Biochemist: The target is a VRR-NUC domain-containing protein: MVKVFHDKTSTDKAKEVVHQINSIAWVRHNHPEIFAFHVKNEGLKSIGTAMKDKQEGVIKGVSDILLIGPNGFAAIELKRAIKSDSKVSKEQKEFLEKVSETGGYAAICYGFEMFKLAIADYLSNSTNC

The starting design is a 63-residue minibinder: QRNYSFLELLLMAGRLIHTAKTGEEHETATKNVRLLAMYYVDGDRRRGREVGREVVRLWRAAQ

Computed backbone of the complex, before any changes:
Amino acid sequence: MVKVFHDKTSTDKAKEVVHQINSIAWVRHNHPEIFAFHVKNEGLKSIGTAMKDKQEGVIKGVSDILLIGPNGFAAIELKRAIKSDSKVSKEQKEFLEKVSETGGYAAICYGFEMFKLAIADYLSNSTNC
Amino acid sequence: QRNYSFLELLLMAGRLIHTAKTGEEHETATKNVRLLAMYYVDGDRRRGREVGREVVRLWRAAQ
């Protein structure tokens, strides 16, 4: 089951990239037992190939934050804190559902504060399947 | 050791992001992490193994 972390009282207007940077820095500092990957698509365009759009279609749904830790593989879709400021795409939902179906941890986090809750949940809930 | 699990391959690919010395190496490692994750969750073992072999080759070359 894909978990959803949302604080509907939030007024945090920060862009998604700010939440991503803060979340990666925080988890690496506070949880050295977790290996976190910030796997952004935007770097791929610098390859300068005409084929990148087709590869983007294949990998577009993969979450930008992936991690391996004591409870196994996790994928976290990190969005802006105010839910109406962003959308989770069909491809993103499908990837997260497949992660959950394979026994991994899957979450949607609306903002950096929610990412911190998701990490605490990841560490506390399952000892792996 | 030629038989690596998905999590071992993913860890190798992810660590190559962190040790990349050029933009090209970083982009290749990032792509490989995303492809491994996608093929694993799709159950595409053939394509997953193909990416895995490339990850192992790159990992060994970096040692």
């Amino acid at each position: 089951m894909v978990k959803v972390f949302h604080d509907k009282t939030s007024t945090d207007k920060a862009k998604e990239v700010v939440h991503q940077i803060n979340s990666i820095a925080w988890v690496r500092h506070n949880h050295p037992e977790i290996f976190a990957f910030h796997v952004k698509n935007e770097g791929l365009k610098s390859i300068g190939t005409a084929m990148k759009d087709k590869q983007e279609g294949v990998i577009k749904g993969v979450s930008d934050i992936l991690l391996i830790g004591p409870n196994g593989f996790a994928a976290i879709e990190l969005k802006r804190a105010i839910k109406s400021d962003s959308k989770v795409s069909k491809e993103q939902k499908e990837f997260l559902e497949k992660v959950s179906e394979t026994g991994g941890y899957a979450a949607i986090c609306y903002g950096f504060e929610m990412f911190k809750l998701a990490i605490a949940d990841y560490l506390s809930n399952s000892t792996n399947c | 050791q030629r038989n690596y699990s998905f999590l071992e391959l993913l860890l190798m690919a992810g660590r190559l992001i962190h040790t990349a010395k050029t933009g090209e190496e970083h982009e290749t490692a990032t792509k490989n992490v995303r492809l491994l994750a996608m093929y694993y969750v799709d159950g595409d073992r053939r394509r997953g193994r193909e990416v895995g072999r490339e990850v192992v080759r790159l990992w060994r070359a970096a040692q």

What does the site look like?

Structural biologist: All the structures and binding outcomes here are computed, not measured. The binder's first helix lies against a hydrophobic patch formed by target Phe35, Phe37, Ile68 and Phe73. Its second helix crosses target loops bearing Val39, Ile59 and Val62, then reaches Phe95 and Lys98 on a target helix. Each binder variant is compared with the best design so far, the reference.

Biochemist: What does lysine 31 to leucine do, in the second helix?

Structural biologist: Predicted affinity increases, and this becomes the reference. The lysine only grazes target Leu44, whereas leucine rests against target Ile47. A nonpolar side chain probably suits these greasy neighbours better.

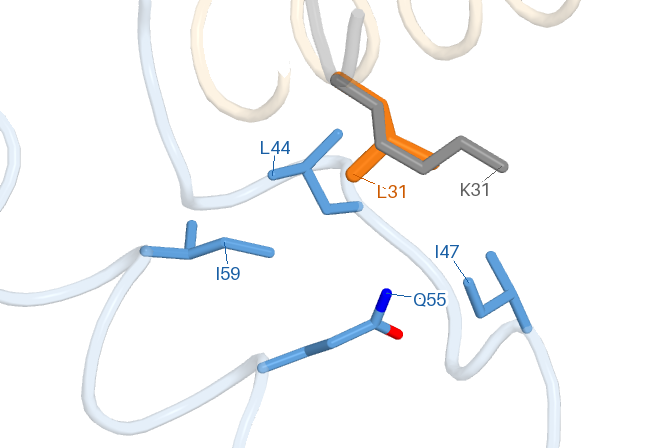
Lysine 31 (gray) to leucine (orange), with target Leu44, Ile47 and Ile59 in blue. These views use one predicted model apiece and draw its polar contacts as dashes; only those that persist from model to model count as bonds in the text.

Biochemist: How about arginine 15 to alanine, arginine 34 to valine, leucine 35 to arginine and methionine 38 to glutamate together?

Structural biologist: That scores far below the reference, with no reliable binding pose. Binder Arg34 ordinarily hydrogen-bonds to the target's loop backbone and pairs with its Asp64, while Arg15 and Met38 cover target Phe35 and Val58. Losing these could matter, but no single mutation can be blamed.

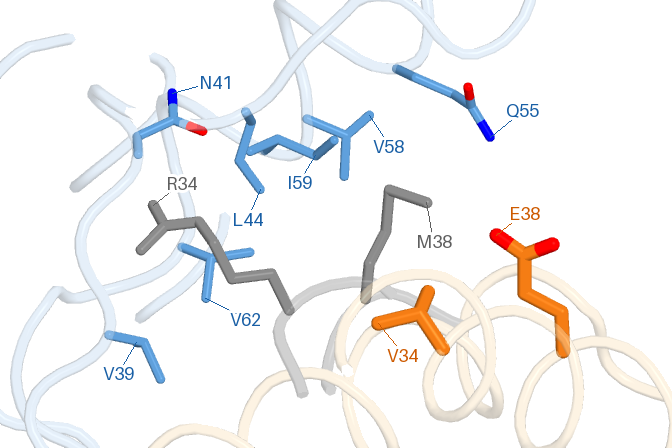
Arginine 34 to valine and methionine 38 to glutamate, overlaid on the reference pose near target Val39, Val58 and Ile59.

Biochemist: And leucine 10 to glutamate, leucine 11 to valine, leucine 31 to glutamate and arginine 34 to phenylalanine?

Structural biologist: A large predicted loss, and the binder cannot be placed with confidence. Two leucines facing hydrophobic target residues become charged, Leu11 shrinks beside target Phe35, and phenylalanine cannot supply Arg34's hydrogen bonds. Any of these might contribute.

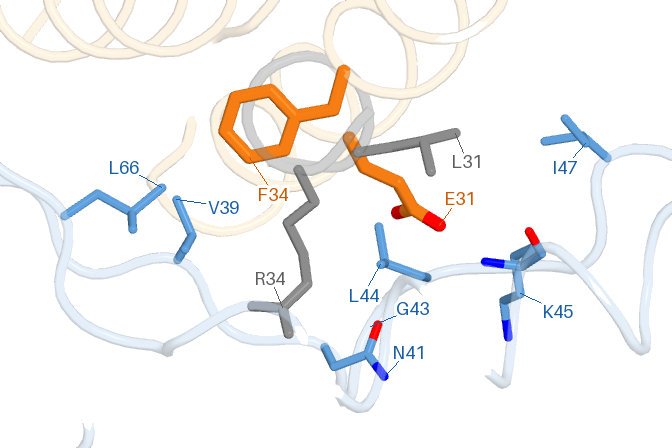
Arginine 34 to phenylalanine and leucine 31 to glutamate, overlaid on the reference pose near target Val39, Asn41 and Ile47.

Biochemist: What about leucine 10 to glycine alone, in the first helix?

Structural biologist: It is predicted to bind far more weakly. Leu10 nestles among target Phe37, Ile68 and Phe73, and without it no convincing complex forms. Glycine probably leaves that patch uncovered and may loosen the helix.

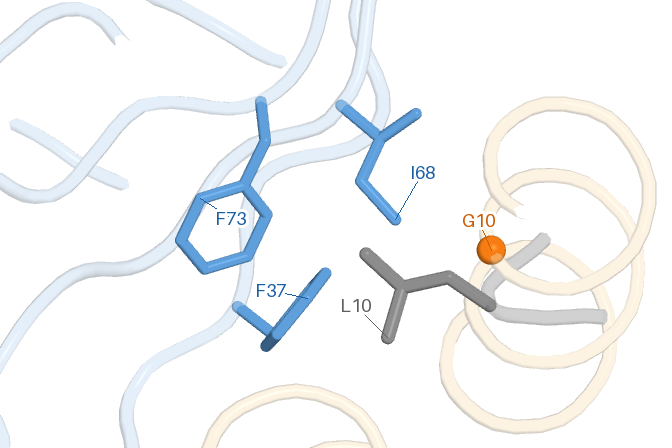
Leucine 10 to glycine, beside target Phe37, Ile68 and Phe73.

Biochemist: And tyrosine 39 to glycine, in the second helix?

Structural biologist: Predicted affinity is much lower, and the pose is uncertain. The tyrosine's hydrogen bond to target Gln55 is removed, though losing the ring's bulk or adding flexibility could matter as much.

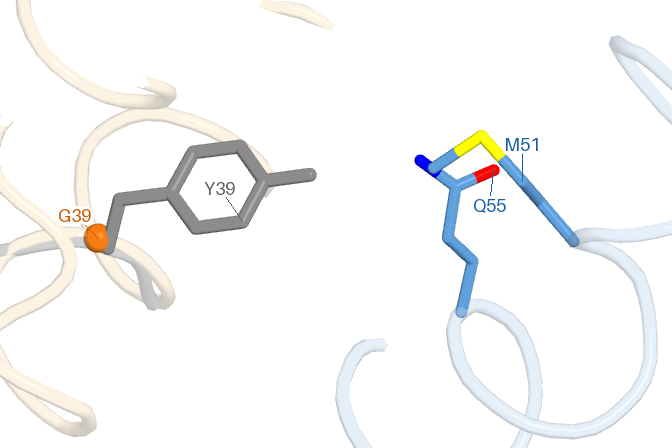
Tyrosine 39 to glycine, overlaid on the reference pose near target Met51 and Gln55.

Biochemist: Next door, tyrosine 40 to serine?

Structural biologist: This scores far below the reference and has no dependable pose. Tyr40 only brushes target Thr102, so its contacts don't explain the result.

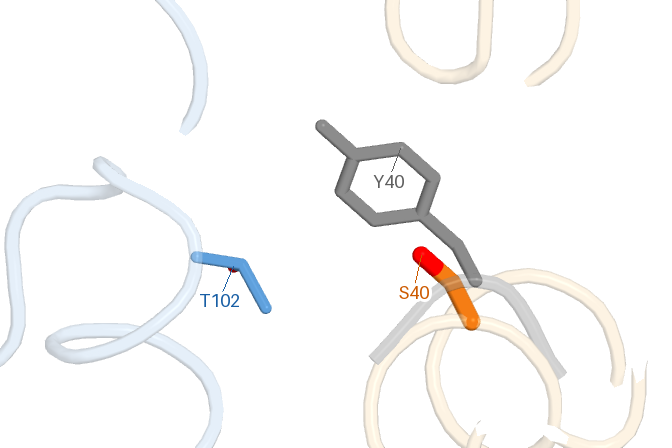
Tyrosine 40 to serine, beside target Thr102.

Biochemist: What happens with leucine 11 to tyrosine, in the first helix?

Structural biologist: A large predicted gain, making this the reference. Both residues lie against target Phe35, so the partner is unchanged. The tyrosine ring may offer that phenylalanine a broader, aromatic surface.

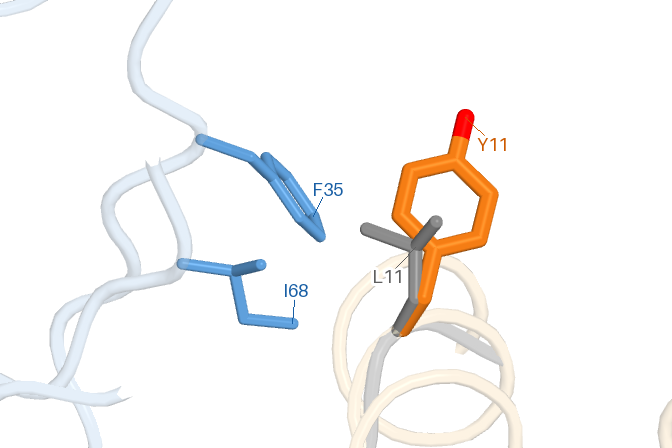
Leucine 11 to tyrosine, beside target Phe35 and Ile68.

Biochemist: And valine 41 to asparagine, in the second helix?

Structural biologist: Predicted affinity decreases sharply, leaving no trustworthy pose. Val41 fits among target Phe95, Lys98, Val99 and Thr102. Asparagine is similar in size, but its amide probably pays to shed water in this largely nonpolar spot.

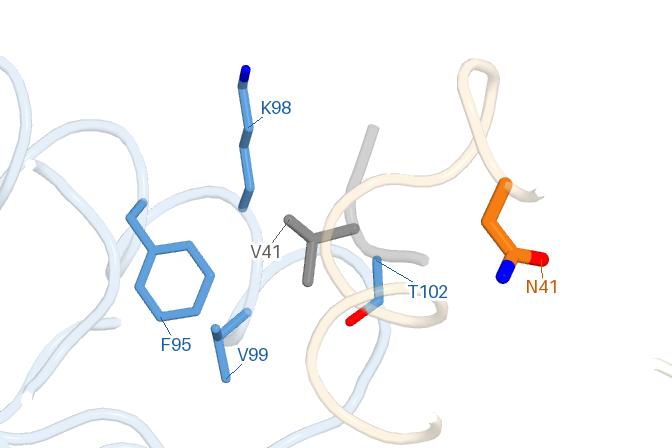
Valine 41 to asparagine, overlaid on the reference pose near target Phe95, Lys98 and Val99.

Biochemist: Suppose we combine tyrosine 11 to isoleucine, methionine 38 to isoleucine, valine 41 to tryptophan and aspartate 42 to glutamate?

Structural biologist: The variant is predicted to bind much more weakly, with its placement unresolved. It gives up the ring facing target Phe35 and the flexible methionine against target Val58 and Ile59, and tryptophan may overfill the valine's space. These effects can't be separated.

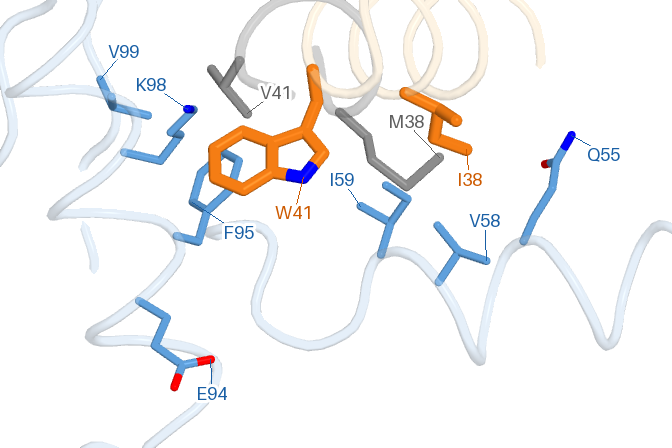
Valine 41 to tryptophan and methionine 38 to isoleucine, near target Val58, Ile59 and Phe95.

Biochemist: What about tyrosine 40 to asparagine?

Structural biologist: Again a large predicted loss without a clear pose. The faint contact with target Thr102 explains little. Since both smaller polar replacements fare badly, the ring may support the binder's own fold.

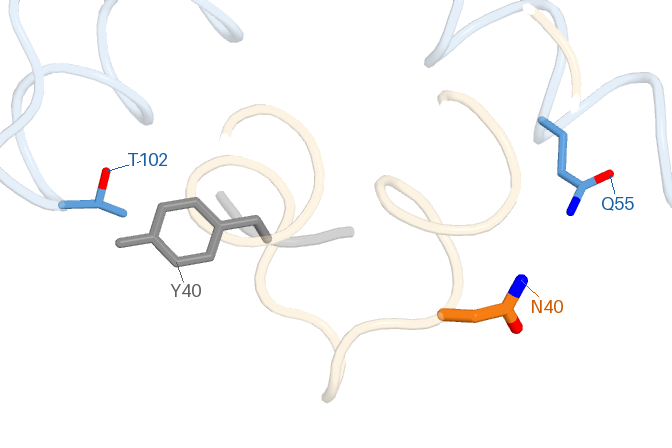
Tyrosine 40 to asparagine, overlaid on the reference pose near target Gln55 and Thr102.

Biochemist: And histidine 18 to glutamate with arginine 34 to lysine, one in each helix?

Structural biologist: Predicted affinity is higher, and both are carried forward. Glu18 makes a salt bridge with target Arg28, where histidine made a hydrogen bond. Lys34 loses arginine's backbone hydrogen bonds and its bridge to target Asp64, but stays against target Val39, Ile59 and Val62 and hydrogen-bonds to Asn41. The new charge pair may help, though neither mutation is seen alone.

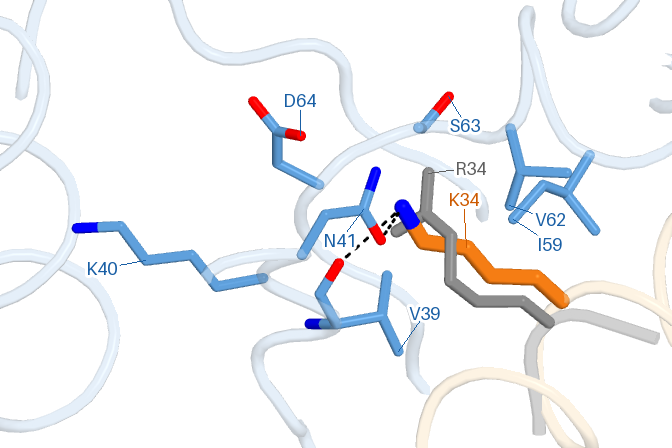
Arginine 34 to lysine, among target Val39, Asn41, Ile59, Val62 and Asp64.

Biochemist: What does aspartate 42 to arginine do, in the second helix?

Structural biologist: It scores about level, so the reference stays. Aspartate's salt bridge with target Lys98 gives way to glancing contacts with that lysine and target Val58, suggesting the bridge contributes little overall.

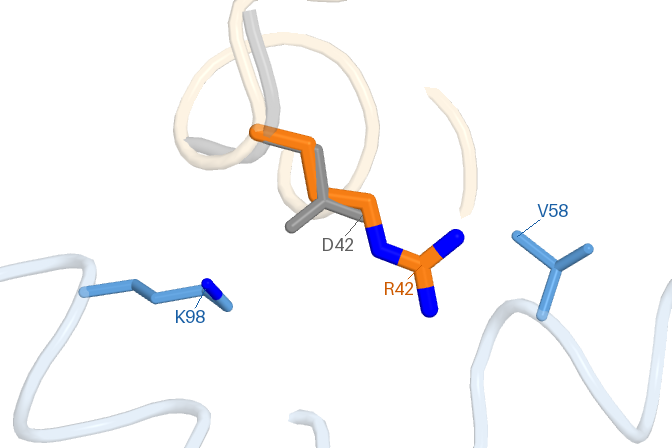
Aspartate 42 to arginine, near target Val58 and Lys98.

Biochemist: And leucine 31 to tyrosine?

Structural biologist: Predicted affinity is essentially unchanged, and leucine stays. Tyrosine keeps target Ile59 but trades Ile47 for hydrogen bonds to target Gln55 and the Lys52 backbone. Binder Glu27 also loses its hydrogen bond to target Ser46, so the changes may cancel.

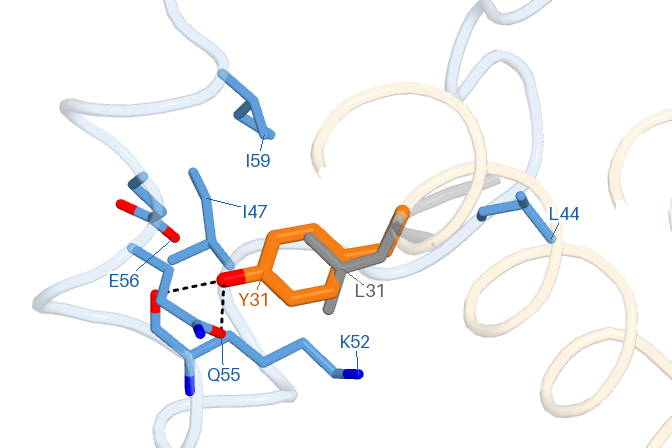
Leucine 31 to tyrosine, near target Ile47, Lys52, Gln55 and Ile59.

Biochemist: Further along that helix, alanine 37 to valine?

Structural biologist: No clear predicted gain or loss, so alanine remains. Valine adds target Val62 and Phe73 to the existing Phe95 contact, but binder Thr30, Leu31 and Leu35 each lose a contact while others appear. The interface seems to rearrange without net benefit.

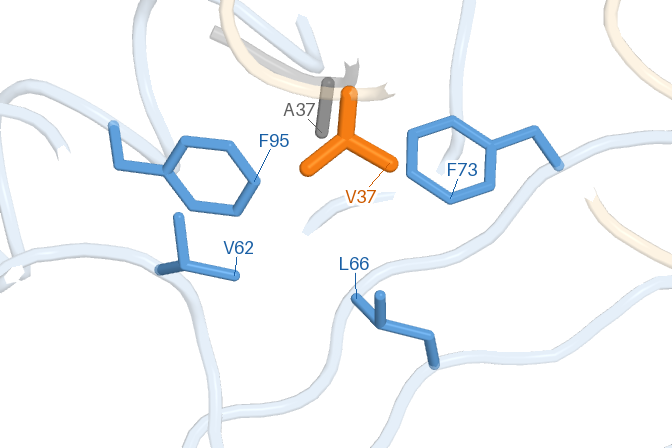
Alanine 37 to valine, among target Val62, Phe73 and Phe95.

Biochemist: How about arginine 15 to tyrosine, valine 33 to alanine, leucine 35 to lysine and aspartate 42 to glutamate together?

Structural biologist: This is predicted to bind more tightly and becomes the reference. The contacts don't readily explain why. Tyr15 only skims target Phe35, Ala33 eases off target Phe37 and Val39, and Lys35 hardly reaches target Val58 and Ile59. Glu42 keeps the bridge to target Lys98, and binder Ile17 now meets target Phe37.

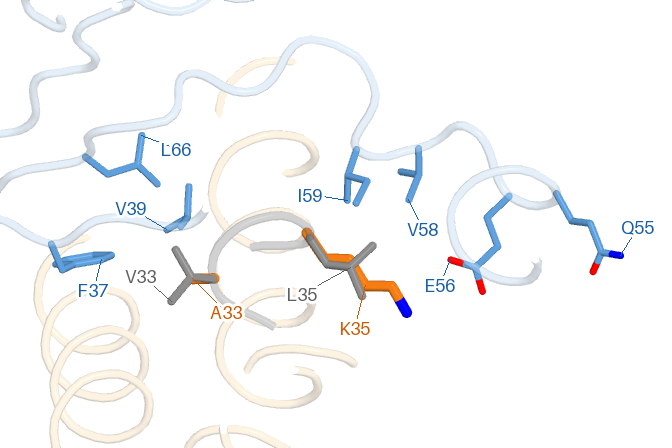
Leucine 35 to lysine and valine 33 to alanine, near target Phe37, Val39, Val58 and Ile59.

Biochemist: From there, glutamate 42 to arginine?

Structural biologist: Predicted affinity holds about steady, and glutamate is retained. The bridge to target Lys98 disappears, while binder Leu7 picks up target Gly72. Once more, that charge pair looks dispensable.

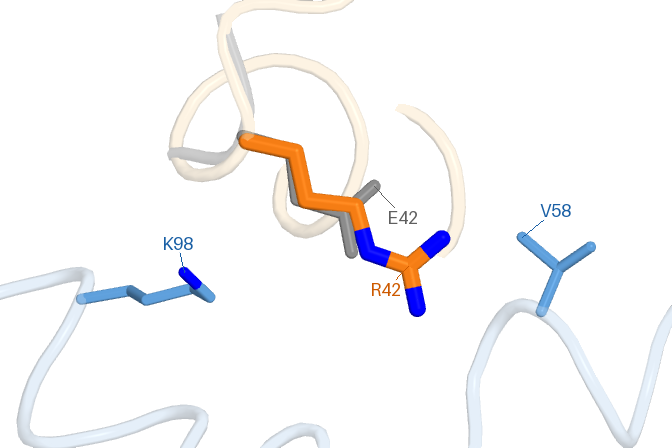
Glutamate 42 to arginine, near target Val58 and Lys98.

Biochemist: And tyrosine 11 to leucine with alanine 37 to tyrosine?

Structural biologist: The pair scores far below the reference, with no credible pose. It undoes the favorable mutation beside target Phe35, and Tyr37 may be too bulky against target Phe95, although its own effect isn't isolated.

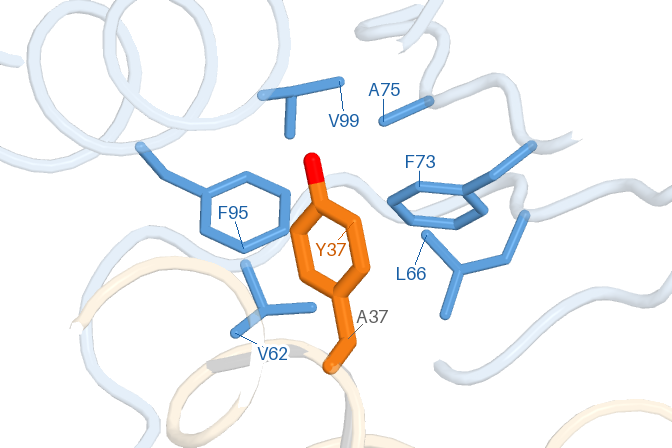
Alanine 37 to tyrosine, overlaid on the reference pose near target Val62, Phe73 and Phe95.

Biochemist: Which design comes out on top?

Structural biologist: The one carrying Tyr11, Tyr15, Glu18, Leu31, Ala33, Lys34, Lys35 and Glu42. It has a confidently modelled interface and is predicted to bind far more tightly than the start: QRNYSFLELLYMAGYLIETAKTGEEHETATLNAKKLAMYYVEGDRRRGREVGREVVRLWRAAQ

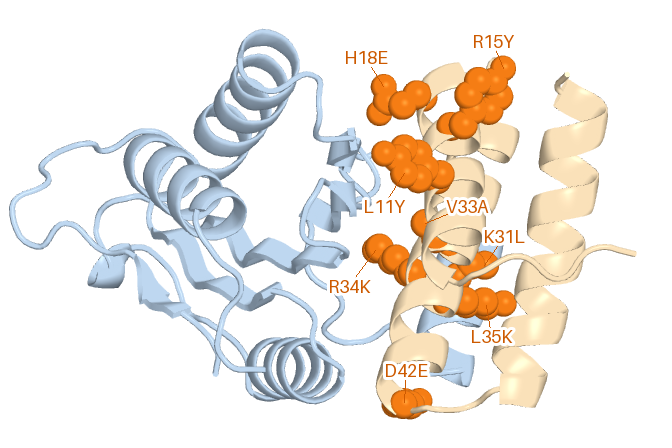
The final complex, with the target pale blue, the binder pale orange and side chains that differ from the start as orange spheres.

Biochemist: So what does this target want from a binder?

Structural biologist: On the binder's first helix, the predictions favor hydrophobic cover for the target's phenylalanines, especially Leu10 and an aromatic ring at 11, with Phe6 and Leu7 alongside. On the second, they favor leucine or tyrosine at 31, alanine or valine at 37, tyrosines at 39 and 40, and a compact nonpolar residue at 41. A long, positive side chain at 34 fits the target's loops, and Glu18 complements target Arg28, though both ideas rest on combined mutations. Binder position 42 accepts either charge.

The predictions argue against glycine at 10 or 39, small polar residues at 40 and asparagine at 41. Bulky rings at 37 or 41 are also suspect, but appear only alongside other mutations.